The target is an extradiol ring-cleavage dioxygenase LigAB LigA subunit domain-containing protein from Iodobacter.

Target sequence, possibly a single domain: MNEITSVSLKHEKIRKNLNYRILMQIRDEMIRDPALAMAEYGIHPADVDLLRDGDVEDLKAIADRMTSPIFKLKPISALQQGYGVNMVVFHEMRDAENA

Starting nanobody, numbered sequentially along the chain: EVQLVESGGGLVQAGGSLGLSCSASGLISSVDYTGWYRQAPGKQREFVARIWIIGFISYADTVKGRFTISRDNAKNTVYLQMNSLKPEDTAVYYCSSSENRYNKYWGQGTLVTVSS

In silico complex, binder last:
Amino acid sequence: MNEITSVSLKHEKIRKNLNYRILMQIRDEMIRDPALAMAEYGIHPADVDLLRDGDVEDLKAIADRMTSPIFKLKPISALQQGYGVNMVVFHEMRDAENA
Amino acid sequence: EVQLVESGGGLVQAGGSLGLSCSASGLISSVDYTGWYRQAPGKQREFVARIWIIGFISYADTVKGRFTISRDNAKNTVYLQMNSLKPEDTAVYYCSSSENRYNKYWGQGTLVTVSS
């Protein structure tokens, strides 16, 4: 096993564990307030039962199939520019589904 | 009301394969998922595999790569293909379905015995 392969496997494991922890948080919010969580995280209606009612094994399986981080940061510098402040806030709420 | 009937249990040698089926009757369109659980003598019942109505599948770590769950919607039947069986897989296997988060239905179970 070469060093490049070992580093890639370690990075993949770290990403999957991060995604799993985020999914657990999303489930907790789906249990507490489904309508708010769906809007905040852009949850597709077909996935509601799985994300809200799934147990540890379901969330782990979801995270194991992901090949990238579940979220993407929007440019932090853009938050300070004031480009259509109301529009930016509104689109960030909607665009969370595209991250 | 949903009624579940398991079949396919039996005796098999270690390293062998066995297929289980779970046939459902009644109002199954309201079921969120169907899964397999197992209980060995003197142990607590444990999760094996689950298939959600949207097609998402989950496995217990102990069976991942060896067991395959699948669904035939036309026959209202869920299958569990068990390969590379080990003596530790010996248990009564139960089919279970969950309806609307609050109602769970259980079959009577089918015994799987894996001899060394």

The structures and the effect of every change are computed predictions, not measurements.

What does alanine in place of Arg101, in the nanobody's CDR3 loop, do to a starting design that has no reliable placement on the target? Predicted affinity is lower, so the arginine stays. The variant cannot be placed reliably either, leaving no contacts to explain the drop.

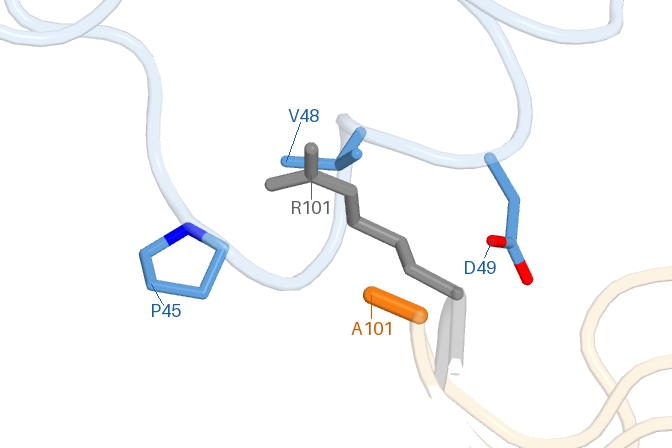
Alanine (orange) in place of Arg101 (gray), with the old binder overlaid on the new pose and target Pro45, Val48 and Asp49 in blue. Only one of the repeated predictions is pictured each time, with dashes for its possible hydrogen bonds; a bond that most other predictions lack is treated as absent in the text.

How about two changes in CDR2, valine in place of Ile54 and arginine in place of Phe56? Computed binding goes down, and neither is kept. The binding position remains uncertain, and the two effects cannot be separated.

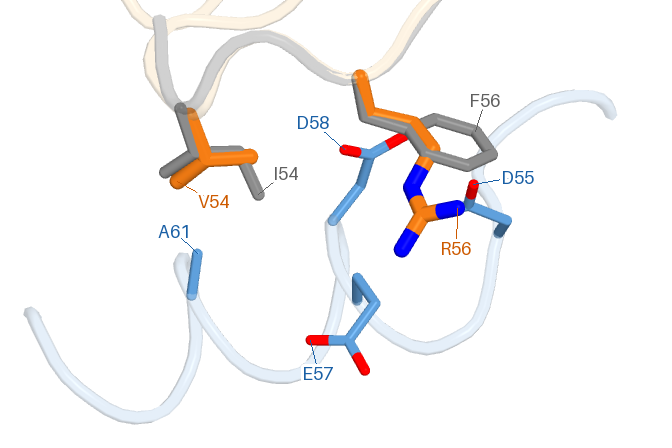
Valine and arginine in place of Ile54 and Phe56, overlaid near target Asp55, Glu57, Asp58 and Ala61.

What happens with asparagine in place of Ile53, also in CDR2? The change is predicted to be beneficial, and this variant becomes the working design. The nanobody now takes a credible position, with Asn53 grazing the target's Asp49. A small polar side chain may suit that acidic neighbor better than a hydrophobic one, though so light a contact explains little.

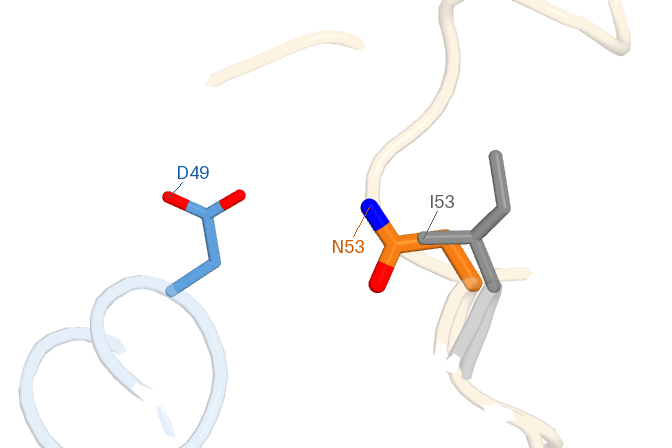
Asparagine in place of Ile53, with target Asp49.

What comes of valine in place of Phe56 together with threonine in place of Arg101? The phenylalanine lies against the target's Leu50, Ala61, Ile62 and Arg65, while the arginine meets target Asp53 and the similarly charged Arg52. Predicted affinity is much lower, and the pair is dropped. The nanobody loses its defined position, perhaps because valine cannot fill the ring's space, although either change could be responsible.

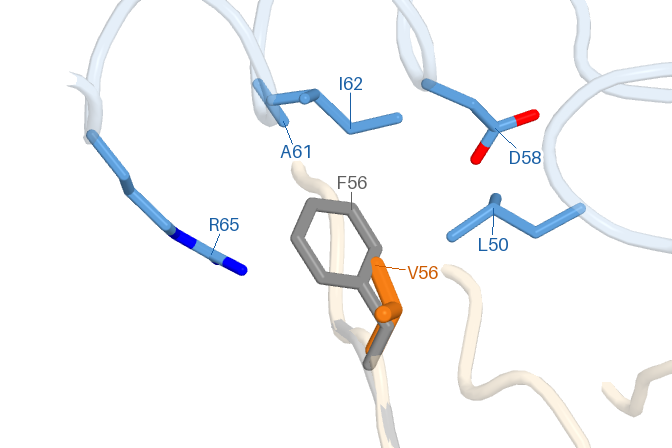
Valine in place of Phe56, overlaid on the earlier pose with target Leu50, Ala61, Ile62 and Arg65.

And tyrosine in place of both Ile54, which touches the target's Ala46, and Phe56? Computed binding falls sharply, so both original residues stay. No dependable complex emerges. Crowding from the larger side chains is plausible, but could arise at either position.

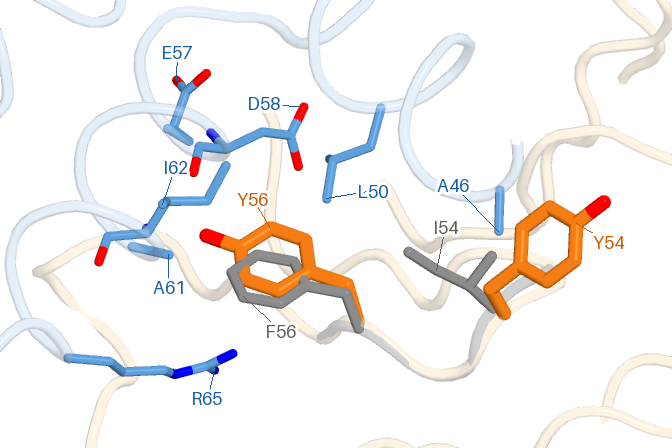
Tyrosines in place of Ile54 and Phe56, overlaid on the earlier pose with target Ala46, Leu50, Ala61, Ile62 and Arg65.

What is the effect of tryptophan in place of Tyr59, a CDR2 residue that just brushes the target's Glu57? It is predicted to be neutral and is not adopted. The larger ring only skims target Glu57 and Arg65, probably burying too little surface to matter.

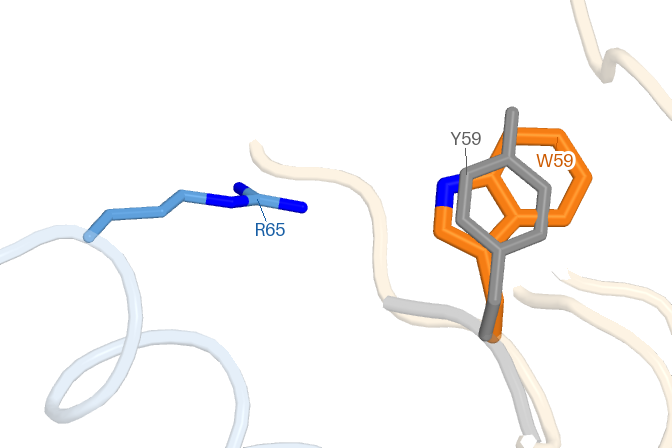
Tryptophan in place of Tyr59, with target Arg65.

How does the design respond to isoleucine in place of Asp32 and asparagine in place of Tyr102? In CDR1, Asp32 sits close to the target's Asp49 and Asp53, while Tyr102, in CDR3, makes no lasting contact. Predicted affinity is higher, and both changes enter the working design. Ile32 rests against those aspartates, and the binder's Arg101 loses contact with target Arg52. Relief of repulsion between negative charges is a likely reason, though the change at 102 may contribute.

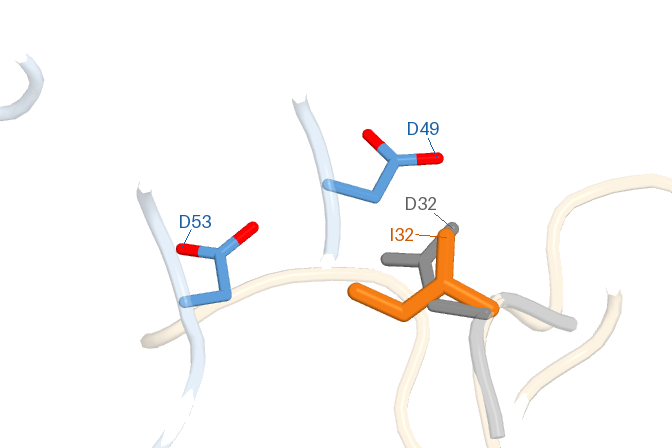
Isoleucine in place of Asp32, with target Asp49 and Asp53.

What about asparagine in place of the new Ile32, beside those same aspartates? Computed binding holds steady, and isoleucine stays. Asn32 retains contact with target Asp49 alone. Since polar and hydrophobic side chains fare alike, avoiding a negative charge may matter more here than close packing.

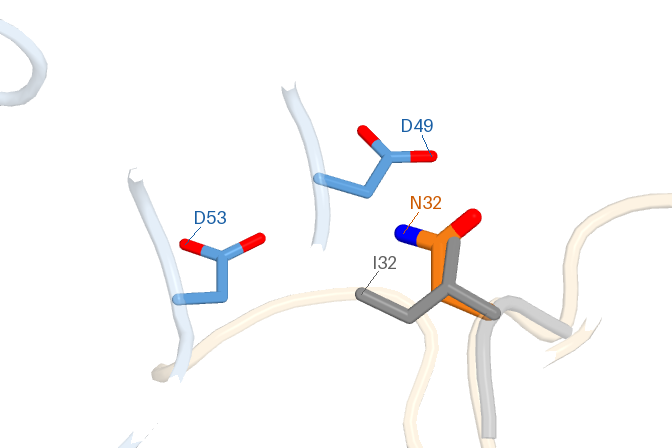
Asparagine in place of Ile32, with target Asp49 and Asp53.

What follows from asparagine in place of Arg101, which now leans on the target's Ile31 and Asp53? Predicted affinity is about the same, and arginine is retained. Asn101 has no persistent partner, suggesting that the arginine's contacts add little at this stage, even though alanine was unfavorable in the starting design.

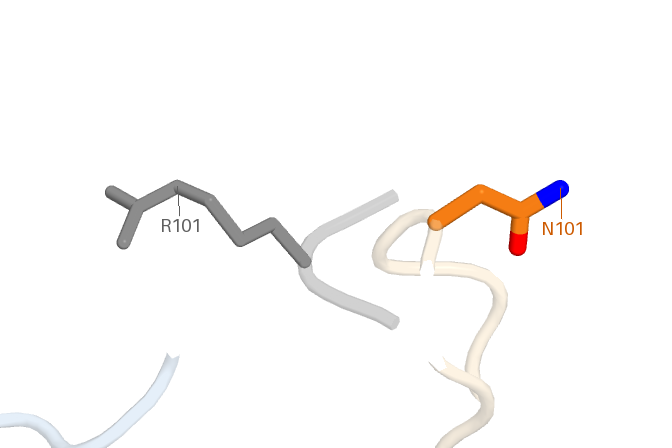
Asparagine in place of Arg101, in an overlay with no target residue close enough to show.

How does glutamine fare in place of Ile57, a CDR2 residue whose backbone forms a hydrogen bond with the target's Arg65? The change is predicted to be neutral and is left out. Gln57 makes the same bond, and a contact through the backbone presumably depends little on the side chain.

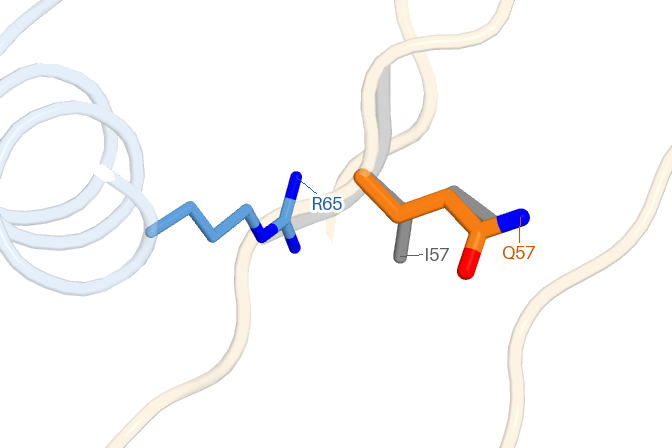
Glutamine in place of Ile57, with target Arg65.

What does tyrosine in place of Phe56 do on its own, where the ring meets target Leu50, Ala61, Ile62 and Arg65? It is predicted to be strongly deleterious and is discarded. The nanobody no longer docks convincingly. Tyrosine adds only a hydroxyl group, so this largely hydrophobic patch may lack either room or a hydrogen bonding partner for it.

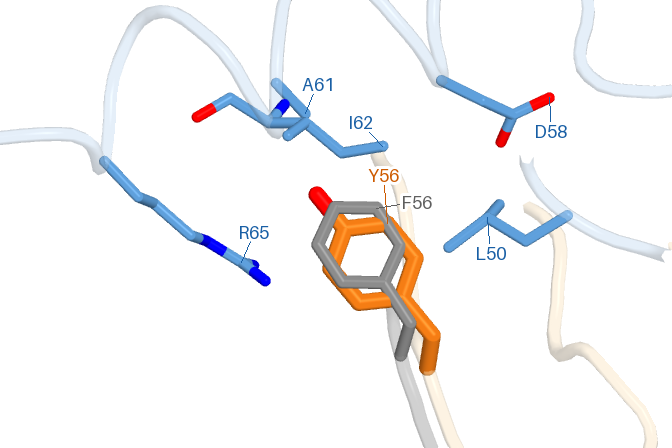
Tyrosine in place of Phe56, with target Leu50, Ala61, Ile62 and Arg65.

What happens with lysine in place of Arg50, the CDR2 residue that forms salt bridges with the target's Asp55 and Asp58? Computed binding is essentially unchanged, so arginine remains. Lysine keeps both bridges and adds one to target Glu57, while the binder's Ser58 loses its packing against Asp58. Either positive side chain seems to suit this acidic cluster.

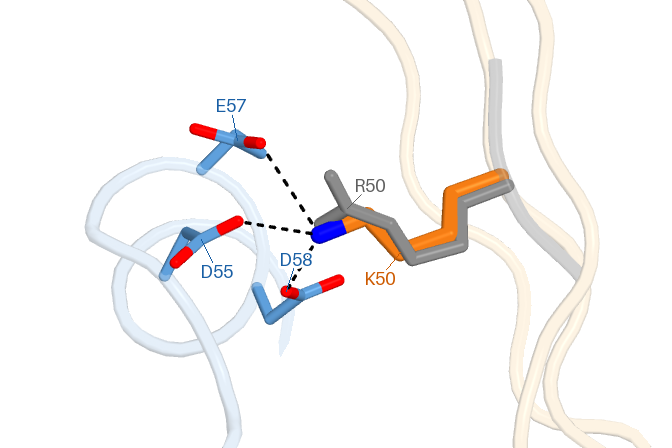
Lysine in place of Arg50, with target Asp55, Glu57 and Asp58.

And glycine in place of Phe56, on the target patch formed by Leu50, Ala61, Ile62 and Arg65? Predicted affinity is far lower, and phenylalanine stays. The variant has no clear binding position. Glycine offers no side chain to cover the patch and may also loosen the loop. Together with the tyrosine result, this suggests that both size and a nonpolar ring matter.

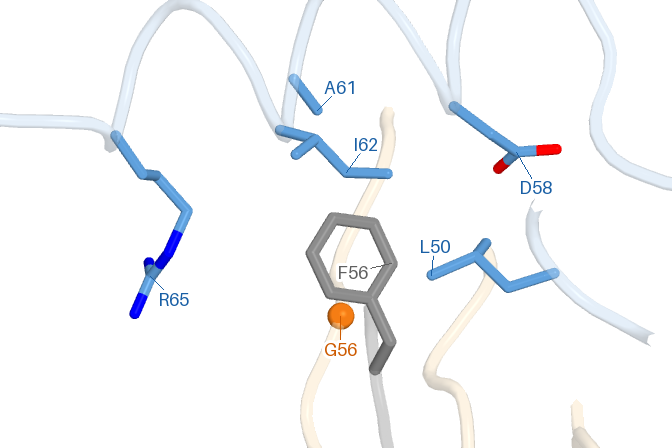
Glycine in place of Phe56, with target Leu50, Ala61, Ile62 and Arg65.

What does glycine do in place of Trp52? This CDR2 tryptophan spreads across the target's Asp49, Leu50, Asp53, Gly54 and Asp58, and hydrogen bonds to Asp58. Computed binding drops steeply, and the change is rejected. The complex becomes uncertain, probably because glycine replaces neither the broad ring surface nor the ring's hydrogen bond donor.

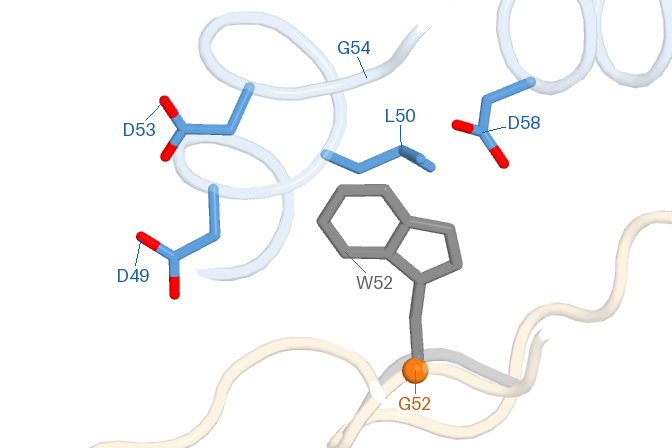
Glycine in place of Trp52, overlaid on the earlier pose with target Asp49, Leu50, Asp53, Gly54 and Asp58.

How about tyrosine in place of both Arg50, paired with target Asp55 and Asp58, and Ile54, now touching target Leu50? The combination is predicted to be highly deleterious and is not kept. No trustworthy placement remains. Losing the positive charge is a plausible cause, but tyrosine at 54 appeared in an earlier unfavorable pair too, and neither change is tested alone.

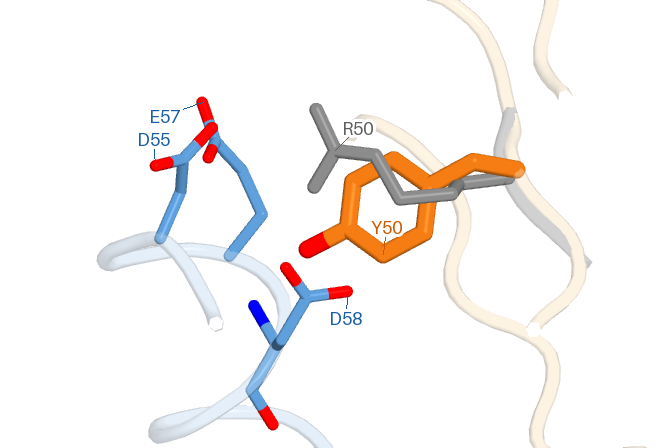
Tyrosine in place of Arg50, overlaid on the earlier pose with target Asp55, Glu57 and Asp58.

What comes of tyrosine in place of Ser58, a CDR2 residue that sits against the target's Asp58 and hydrogen bonds to it? Predicted affinity falls a long way, so serine stays. The variant cannot be positioned with confidence. A bulky ring probably does not fit here, and could disturb the binder's other contacts with that aspartate.

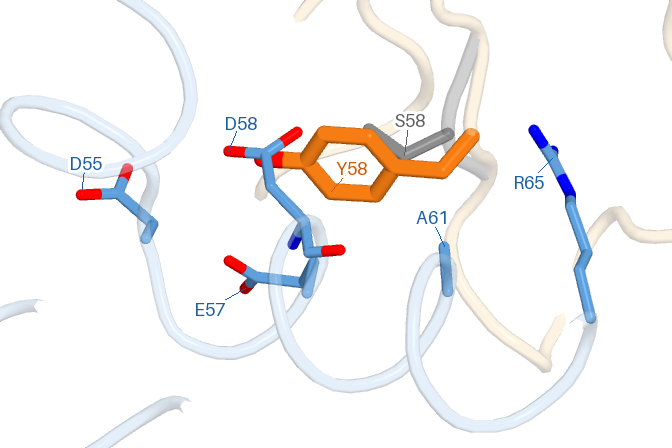
Tyrosine in place of Ser58, overlaid on the earlier pose with target Asp55, Glu57, Asp58, Ala61 and Arg65.

What is the effect of asparagine in place of Ile54, which rests on the target's Leu50? Computed binding goes up, and the change joins the working design. Asn54 lies against target Ala46 and hydrogen bonds to Asp47, while the binder's Asn53 gains a hydrogen bond to target Asp49. Amides can donate hydrogen bonds to carboxylates, which likely suits this acidic stretch better than isoleucine's hydrocarbon does.

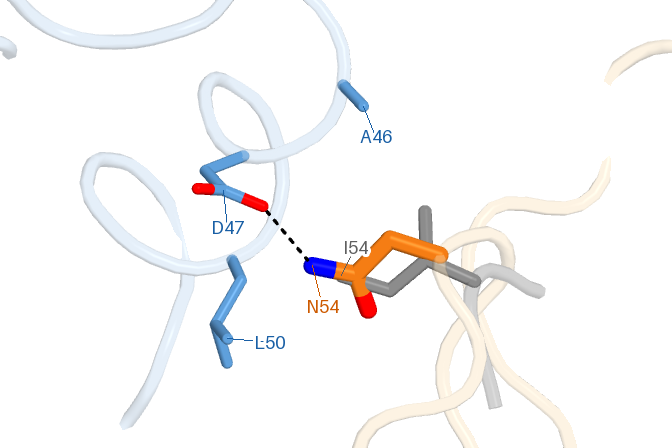
Asparagine in place of Ile54, with target Ala46, Asp47 and Leu50.

What about isoleucine in place of the binder's Val31, a CDR1 residue with no consistent target contact? Predicted affinity hardly moves, and valine is retained. Isoleucine does not engage the target either. A salt bridge between binder Lys64 and target Asp64 disappears at no evident cost, suggesting that it contributes little.

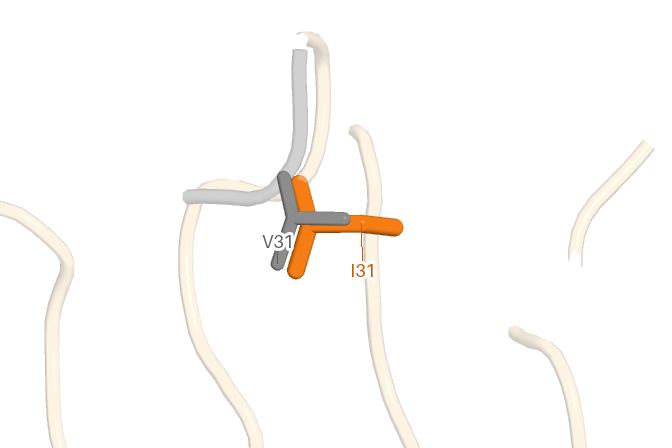
Isoleucine in place of Val31, with no target residue close enough to show.

The best design overall carries isoleucine in place of Asp32 and asparagine in place of Ile53, Ile54 and Tyr102. Its predicted affinity is much higher than that of the starting nanobody, although confidence in the modelled interface is only moderate.

Final sequence: EVQLVESGGGLVQAGGSLGLSCSASGLISSVIYTGWYRQAPGKQREFVARIWNNGFISYADTVKGRFTISRDNAKNTVYLQMNSLKPEDTAVYYCSSSENRNNKYWGQGTLVTVSS

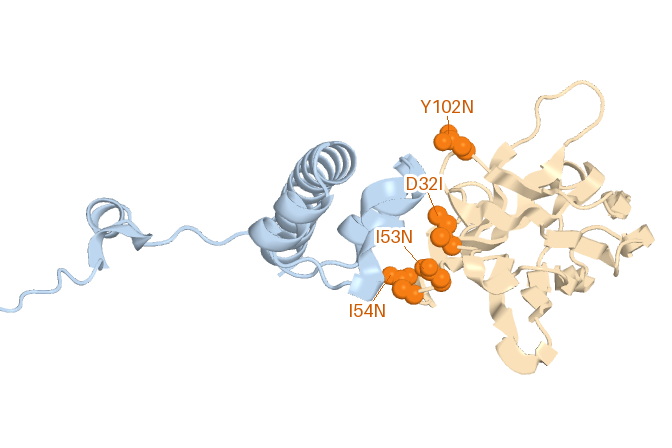
The final complex, with the target in pale blue, the binder in pale orange and the side chains that differ from the start as orange spheres.

The predictions favor a binder that grips this acidic, mostly helical surface through CDR2. They call for phenylalanine at 56, against target Leu50, Ala61, Ile62 and Arg65, and tryptophan at 52, for broad packing and a hydrogen bond to target Asp58. Around that same aspartate, they favor a small serine at binder position 58 and a positive charge, arginine or lysine, at 50. Asparagines at 53 and 54 supply hydrogen bonds to target Asp49 and Asp47, and an uncharged residue at 32 appears preferable beside target Asp49 and Asp53.

Binder positions 31, 57 and 59 tolerate the changes tried, while the evidence at 101 is mixed. The changes to avoid, according to the predictions, are removing the ring at 52 or 56, adding even a hydroxyl to Phe56, placing a bulky ring at 58 and, more tentatively, losing the positive charge at 50 or facing the target's aspartates with another negative charge.